# Nanobody changes against a putative nucleic-acid-binding protein from Sphingomonas

The nanobody covers a largely helical surface of this Sphingomonas protein, where a hydrophobic patch lies among polar and charged side chains. Structures and outcomes here all come from computation, not from an assay.

Target sequence: MRSVDTNVVLRLIVADDKAQVREVQTLLQNEVLHVSLTVLIEVEWVLRSAYGWRRERTAEVLTVLTDLDGLDVEEAAMVRWAAGRLAEGADFADMIHLVAARHMSGFVTFDRSLARGAGEDAPLPVETLGVS

Starting nanobody: QVQLQESGGGLVQAGGSLRLSCAASGSISKYVTWTWYRQAPGKQREWVATMAVVGTPDYASSVEGRFTLSRDNAKNTVYLQMNSLKPEDTAVYYCNLLDGEDDYWGQGTQVTVSS

This is the structural model for those sequences.
Amino acid sequence: MRSVDTNVVLRLIVADDKAQVREVQTLLQNEVLHVSLTVLIEVEWVLRSAYGWRRERTAEVLTVLTDLDGLDVEEAAMVRWAAGRLAEGADFADMIHLVAARHMSGFVTFDRSLARGAGEDAPLPVETLGVS
Amino acid sequence: QVQLQESGGGLVQAGGSLRLSCAASGSISKYVTWTWYRQAPGKQREWVATMAVVGTPDYASSVEGRFTLSRDNAKNTVYLQMNSLKPEDTAVYYCNLLDGEDDYWGQGTQVTVSS
């Protein structure tokens, strides 16, 4: 099983380079491709910053990727949770940081918006520093 | 062998609507890319809309808001709903199916929009 970079994943979502789309489709037809958490962070960033996608559209696509035959998405169930938080206004990278740390005893941040974004269903306790 | 059959073209007045269909006969892969192109006489082939493997369709700026691409996977068919048609939309519309190494094209369907 081979892992793929951000541009490989993007060709499944945005078909703006026919030659690259052909190569990625051929890979997907012949093998299972691994998608890491860090690639998904970058995919969300590129869709928002370079393609101008709204959060709801991006969240929908990230969720569909977790169910695509031929993709083995790292922590797929938790990525779906993170995509749901993105749709509700959370920062996707912050949610993925929580997914990556979910087996730890807690997560520490200076960012109050991270804790709010995670909500009550956060995968681990979140503490915001800088409070008196 | 996969063959693509376009249909639904014709003559329509400006402001009217048409729905184009493209049906694939034969066996196609589960994850393919569908694209519509168009070509007016004496002009280069122009990209119209693409249905990627994942996500929602993308459209050329000249047709966005007026055209809607959809698919029916059970029938191996895509549809191009064309609303608010303009004389500038007059062209032969071509369906393309990209299935890994295989690149299939239909013969085209004529759309003529009268002023």

Numbering is sequential along each chain, not an antibody scheme. Initially, the binder's CDR1 lies by target Gln29 and Asp69, CDR2 by target Leu12, Ile13 and Val61, and CDR3 along the target helix carrying Lys18, Arg22 and Gln25. All changes are in the binder, and each mutant is compared with its parent, the best design so far.

## Valine 53 to isoleucine, threonine 56 to valine

The prediction places this mutant above the starting design, making it the parent. Ile53 keeps valine's backbone hydrogen bond to target Leu12 and its packing on Leu12 and Gln25. Residue 56, losing its hydroxyl, moves from target Arg57 to nonpolar Val61. Either change could be responsible.

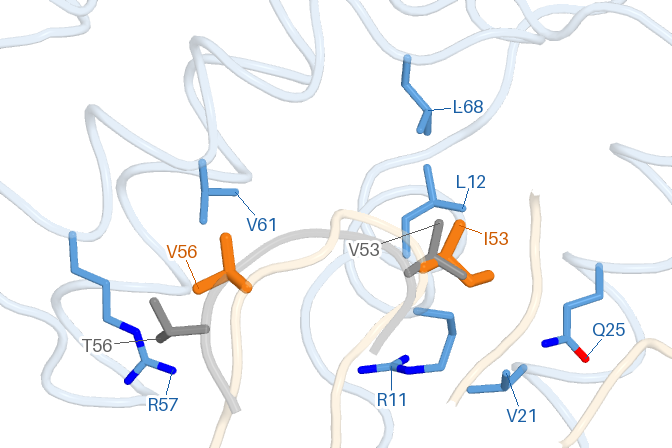
Valine 53 to isoleucine and threonine 56 to valine near target Leu12, Gln25 and Val61, with old side chains gray, new ones orange and target residues blue. Only one of the repeated predictions is pictured each time, with dashes for its possible hydrogen bonds; the discussion ignores those that don't recur across predictions.

## Lysine 30 to tyrosine, valine 56 to threonine, glutamate 101 to tryptophan, aspartate 103 to glutamine

In short, much weaker binding is predicted. The model finds no reliable placement, so new contacts are unknown. Removing the charges that pair Lys30 with target Asp69, and Asp103 with target Lys18 and Arg22, may contribute.

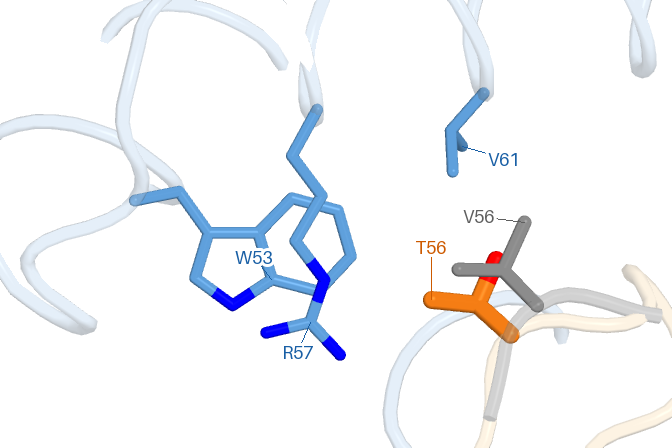
Valine 56 to threonine near target Trp53, Arg57 and Val61.

## Isoleucine 53 to phenylalanine, aspartate 58 to glutamine, glycine 100 to arginine, glutamate 101 to arginine

Modeling suggests a large loss of affinity, and the binding position is again uncertain. Two new arginines near target Arg22 could be repelled, and phenylalanine may crowd target Leu12.

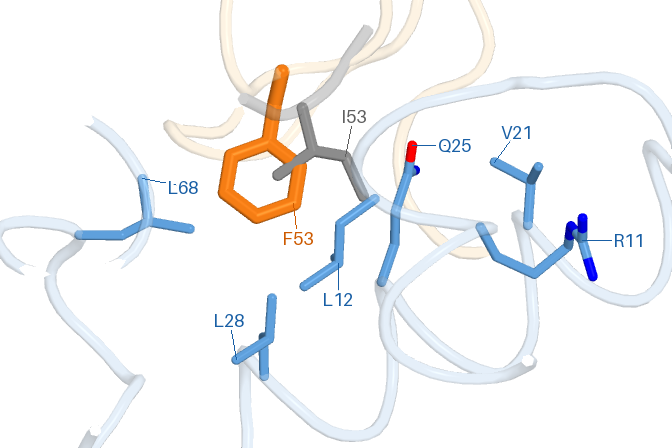
Isoleucine 53 to phenylalanine near target Leu12 and Gln25.

## Isoleucine 28 to valine, lysine 30 to arginine, tyrosine 31 to phenylalanine, isoleucine 53 to valine

This mutant looks like a worse binder in the model. Arg30 preserves the salt bridge to target Asp69, but Phe31 loses tyrosine's contacts with target Gln25 and Gln29, a possible cost. Val53 adds target Leu68, while binder residue 28 still has no consistent contact.

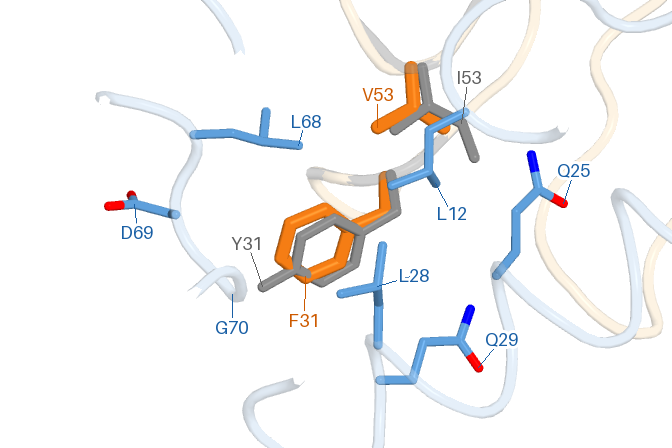
Tyrosine 31 to phenylalanine and isoleucine 53 to valine near target Leu12, Leu28 and Asp69.

## Tyrosine 31 to leucine, alanine 52 to leucine, isoleucine 53 to proline, valine 56 to isoleucine

The computed ranking puts this mutant far below the parent. Leu52 spreads over target residues 12 to 15, where alanine touches only Ile13, and Leu31 leaves target Asp69. Binder residues 53 and 54 both lose their backbone bonds to target Leu12, plausibly because of the added bulk and proline's missing amide hydrogen.

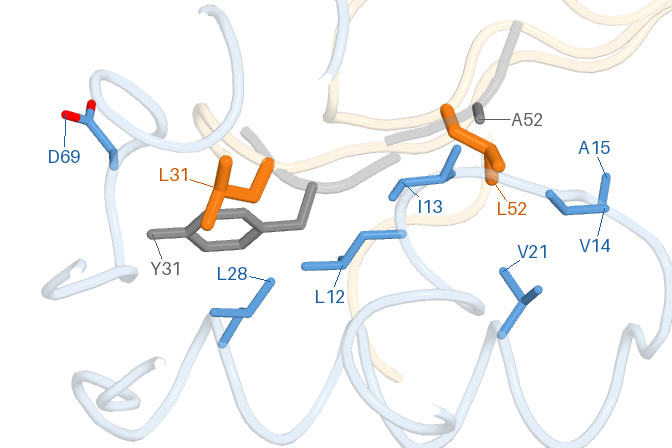
Tyrosine 31 and alanine 52 to leucine near target Leu12, Ile13 and Leu28.

## Threonine 33 to valine, aspartate 58 to glutamate

The predicted result is little change, and the parent stays. Val33 trades a hydrogen bond to target Gln25 for packing on Ala15, while the longer Glu58 settles against target Arg57. Gains and losses may cancel.

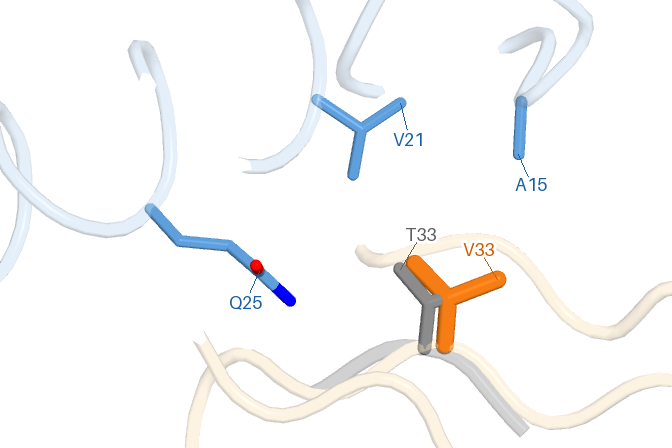
Threonine 33 to valine near target Ala15 and Gln25.

## Serine 29 to asparagine, tyrosine 31 to leucine, alanine 52 to leucine, leucine 98 to methionine

Modeled affinity falls sharply. Leu52 again spreads along the target, and both backbone bonds to target Leu12 disappear, now without proline. Crowding at binder position 52 is a reasonable suspect, though Leu31 also recurs. Met98 lacks leucine's contact with target Val21.

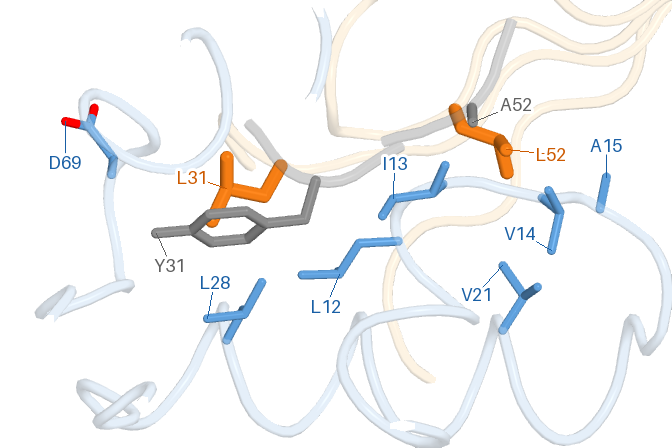
Tyrosine 31 and alanine 52 to leucine beside target residues 12 to 15 and Leu28.

## Aspartate 58 to glycine, leucine 98 to isoleucine, glutamate 101 to methionine

This mutant is predicted to be a far poorer binder. Ile98 keeps leucine's contacts and Met101 gains packing on target Arg22, but binder Tyr31 and Gly100 lose hydrogen bonds to target Gln25. Removing two acids near target arginines may also hurt, although both make only slight contact.

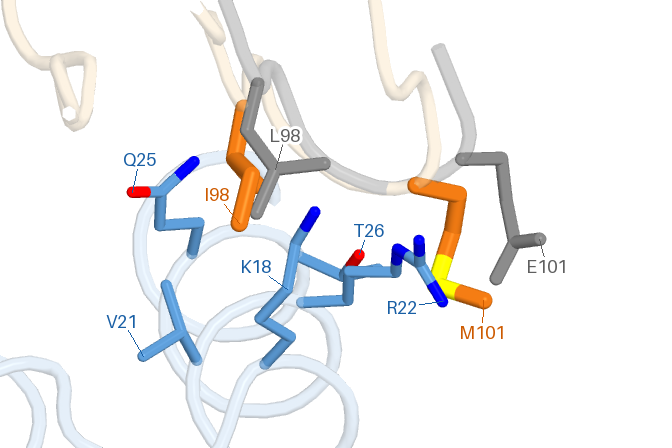
Leucine 98 to isoleucine and glutamate 101 to methionine near target Val21, Arg22 and Gln25.

## Tyrosine 31 to proline, proline 57 to serine, leucine 98 to proline

The prediction ranks this mutant about level with the parent, which is retained. Pro31 gives up most of tyrosine's contacts, and Pro98 leaves target Lys18 and Arg22. Binder Lys30 exchanges its salt bridge for contacts with target Gln25, Leu28 and Gly70. The contacts do not explain this tolerance.

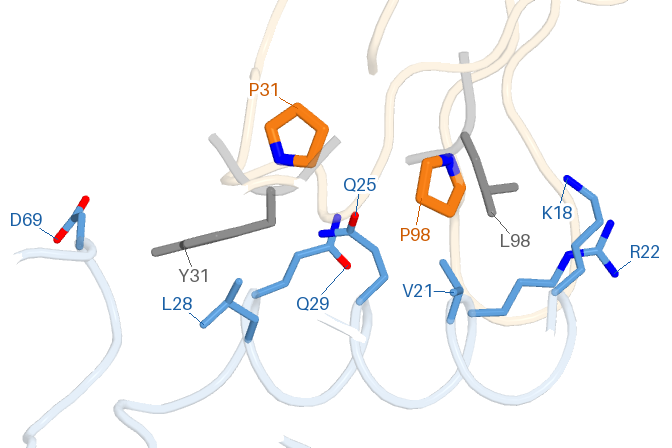
Tyrosine 31 and leucine 98 to proline near target Val21, Gln25 and Leu28.

## Isoleucine 53 to valine, aspartate 58 to glutamate

In brief, weaker binding is expected. Val53 keeps its hold on target Leu12, and Glu58 only grazes the target. Binder Asp99 and Gly100 lose hydrogen bonds to target Gln29 and Gln25, but other bonds form, leaving the cause unclear.

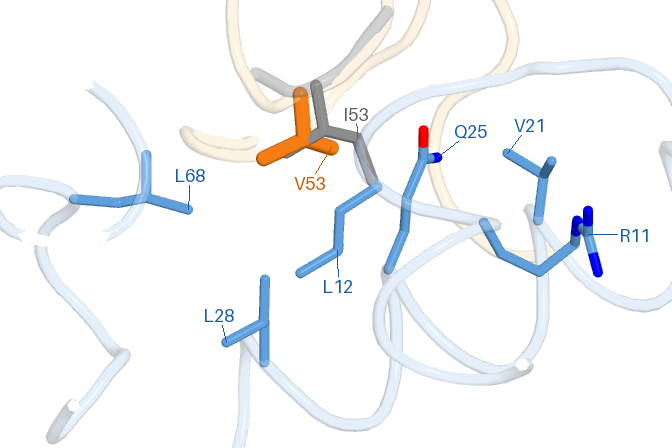
Isoleucine 53 to valine near target Leu12, Gln25 and Leu68.

## Isoleucine 53 to valine, valine 56 to serine, proline 57 to threonine, glutamate 101 to aspartate

Modeling indicates a gain in affinity, and this mutant becomes the parent. Ser56 leaves target Val61, hydrogen-bonds to the target's Ile13 backbone and rests on its Trp53. Thr57 and Asp101 keep their predecessors' contacts, while Val53 drops target Gln25. The small serine's new bond is a plausible, though not isolated, cause.

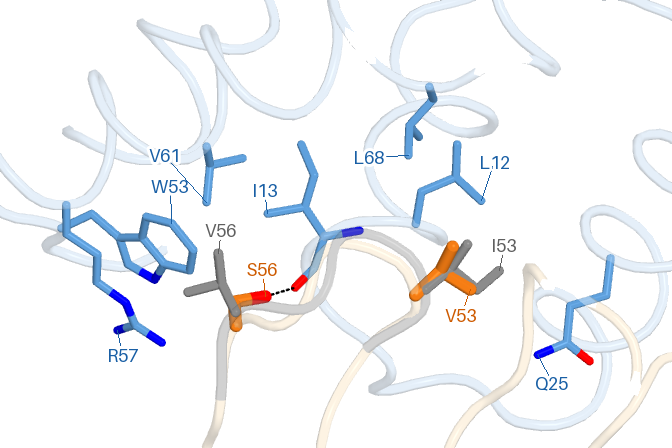
Isoleucine 53 to valine and valine 56 to serine near target Leu12, Ile13 and Trp53.

## Lysine 30 to leucine, valine 32 to threonine, leucine 98 to aspartate

As modeled, this mutant looks weaker than the parent. Leu30 cannot form the salt bridge to target Asp69. Asp98 gains one with target Arg22 but gives up packing on Lys18 and Val21, apparently too little compensation. Residue 32 remains peripheral.

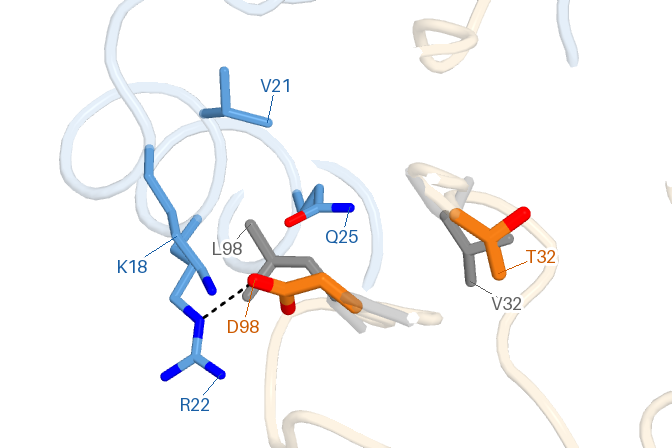
Leucine 98 to aspartate and valine 32 to threonine near target Val21, Arg22 and Gln25.

## Serine 56 to glycine, leucine 98 to glycine

The calculation places this mutant far below the parent. Gly56 loses the bond to target Ile13, and Gly98 loses all packing on target Lys18, Val21 and Arg22, keeping only its backbone bond to Gln25. Glycines may also loosen both loops.

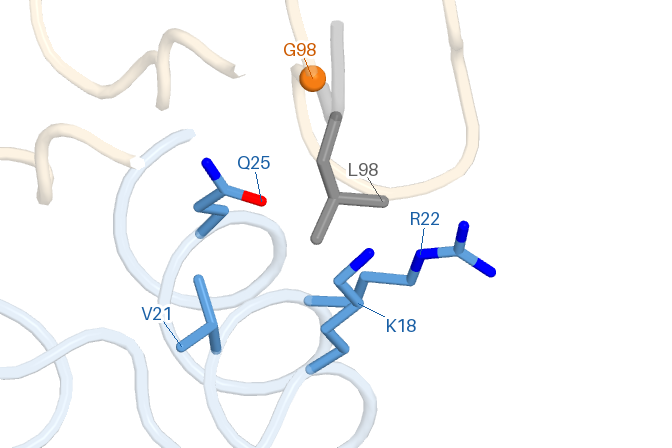
Leucine 98 to glycine near target Lys18, Val21 and Arg22.

## Serine 29 to threonine, serine 56 to aspartate, glycine 100 to alanine

The forecast is weaker binding. Asp56 forms a salt bridge with target Arg57 but cannot donate serine's hydrogen bond to Ile13, which may matter more. Thr29 packs on target Gln29, and Ala100 shifts its backbone bond from target Gln25 to Arg22.

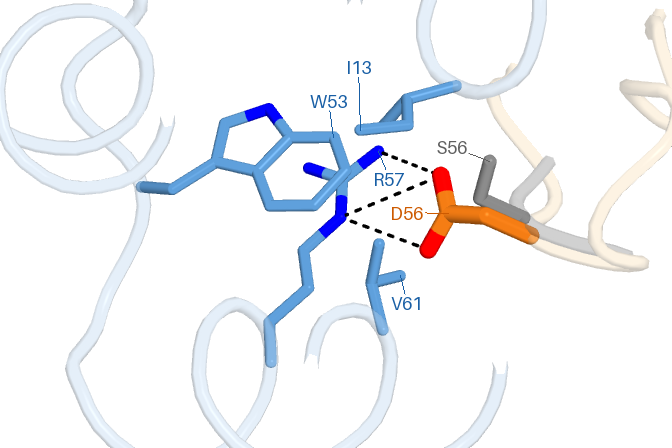
Serine 56 to aspartate near target Ile13, Trp53 and Arg57.

## Leucine 98 to methionine, aspartate 101 to tyrosine, aspartate 103 to glutamate

Modeled affinity rises, and this mutant becomes the parent. Where aspartate only brushes the helix, Tyr101 lies across target Arg22, Glu23 and Thr26 and hydrogen-bonds to Glu23. Met98 and Glu103 both release target Arg22 but keep Lys18, so the ring seems the likeliest contributor.

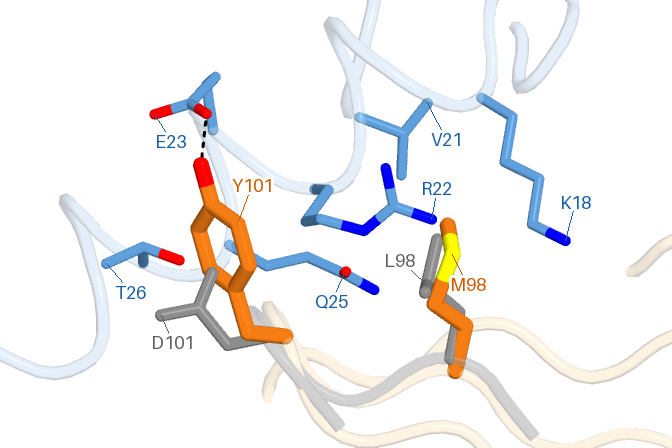
Leucine 98 to methionine and aspartate 101 to tyrosine near target Lys18, Arg22, Glu23 and Thr26.

## Alanine 52 to tyrosine, tyrosine 101 to alanine

This mutant appears to bind far less well in the prediction. Ala101 forfeits nearly all the ring's contacts. Tyr52 adds contacts with target Val14 and Ala15, yet fits the pattern of large residues faring poorly here. Either change could dominate.

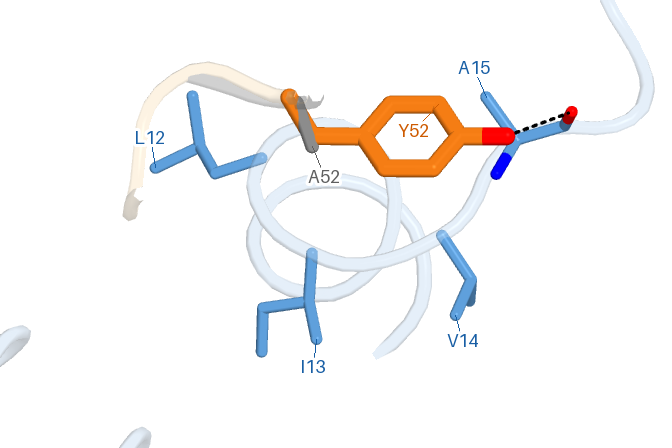
Alanine 52 to tyrosine beside target residues 12 to 15.

## Tyrosine 31 to histidine, alanine 52 to serine, valine 54 to leucine, tyrosine 101 to tryptophan

The computed ranking falls far below the parent's. Leu54 shifts from target Val61 and Val64 to Leu65 and Leu68. Ser52 bonds to the target's Leu12 and Ile13 backbone while binder Val53 loses its bond to Leu12, suggesting a disturbed CDR2 fit. Trp101 hydrogen-bonds to target Thr26 instead of Glu23, and His31 keeps most of tyrosine's contacts.

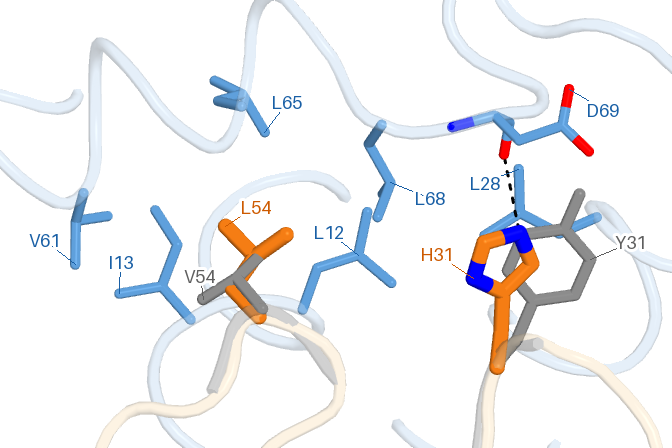
Valine 54 to leucine and tyrosine 31 to histidine near target Leu12, Leu28, Val61 and Leu68.

## The resulting design

The best design is the mutant that introduces Tyr101. It has a confidently modeled interface and is predicted to bind far better than the start, from which it differs by Ser56, Thr57, Met98, Tyr101 and Glu103.

Final nanobody: QVQLQESGGGLVQAGGSLRLSCAASGSISKYVTWTWYRQAPGKQREWVATMAVVGSTDYASSVEGRFTLSRDNAKNTVYLQMNSLKPEDTAVYYCNLMDGYDEYWGQGTQVTVSS

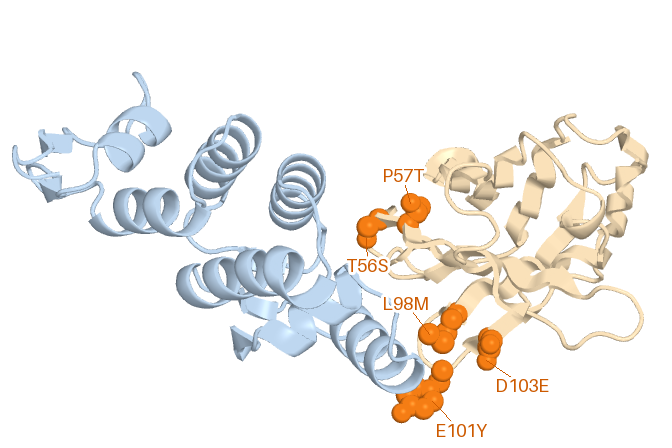
The final complex, with the target pale blue, the binder pale orange and side chains that differ from the start as orange spheres.

## What this target wants

Changes come in groups, so preferences at single positions are inferences. In CDR2, the predictions favor alanine at 52, valine or isoleucine at 53 and valine at 54, with the last two bonding to the target's Leu12 backbone. Serine at 56 adds a bond to target Ile13.

In CDR3, they favor leucine or methionine at 98 against target Val21, glycine at 100, tyrosine at 101 across the target helix, and an acid at 103 facing target Lys18. In CDR1, they favor Lys30 and Tyr31 beside target Asp69, although one proline-containing mutant tolerates losing those contacts.

The predictions argue against bulk at binder position 52, glycine or aspartate at 56 and 98, and added positive charge near target Arg22. Extra contacts are no guarantee of better predicted binding, particularly when backbone bonds to target Leu12 are lost.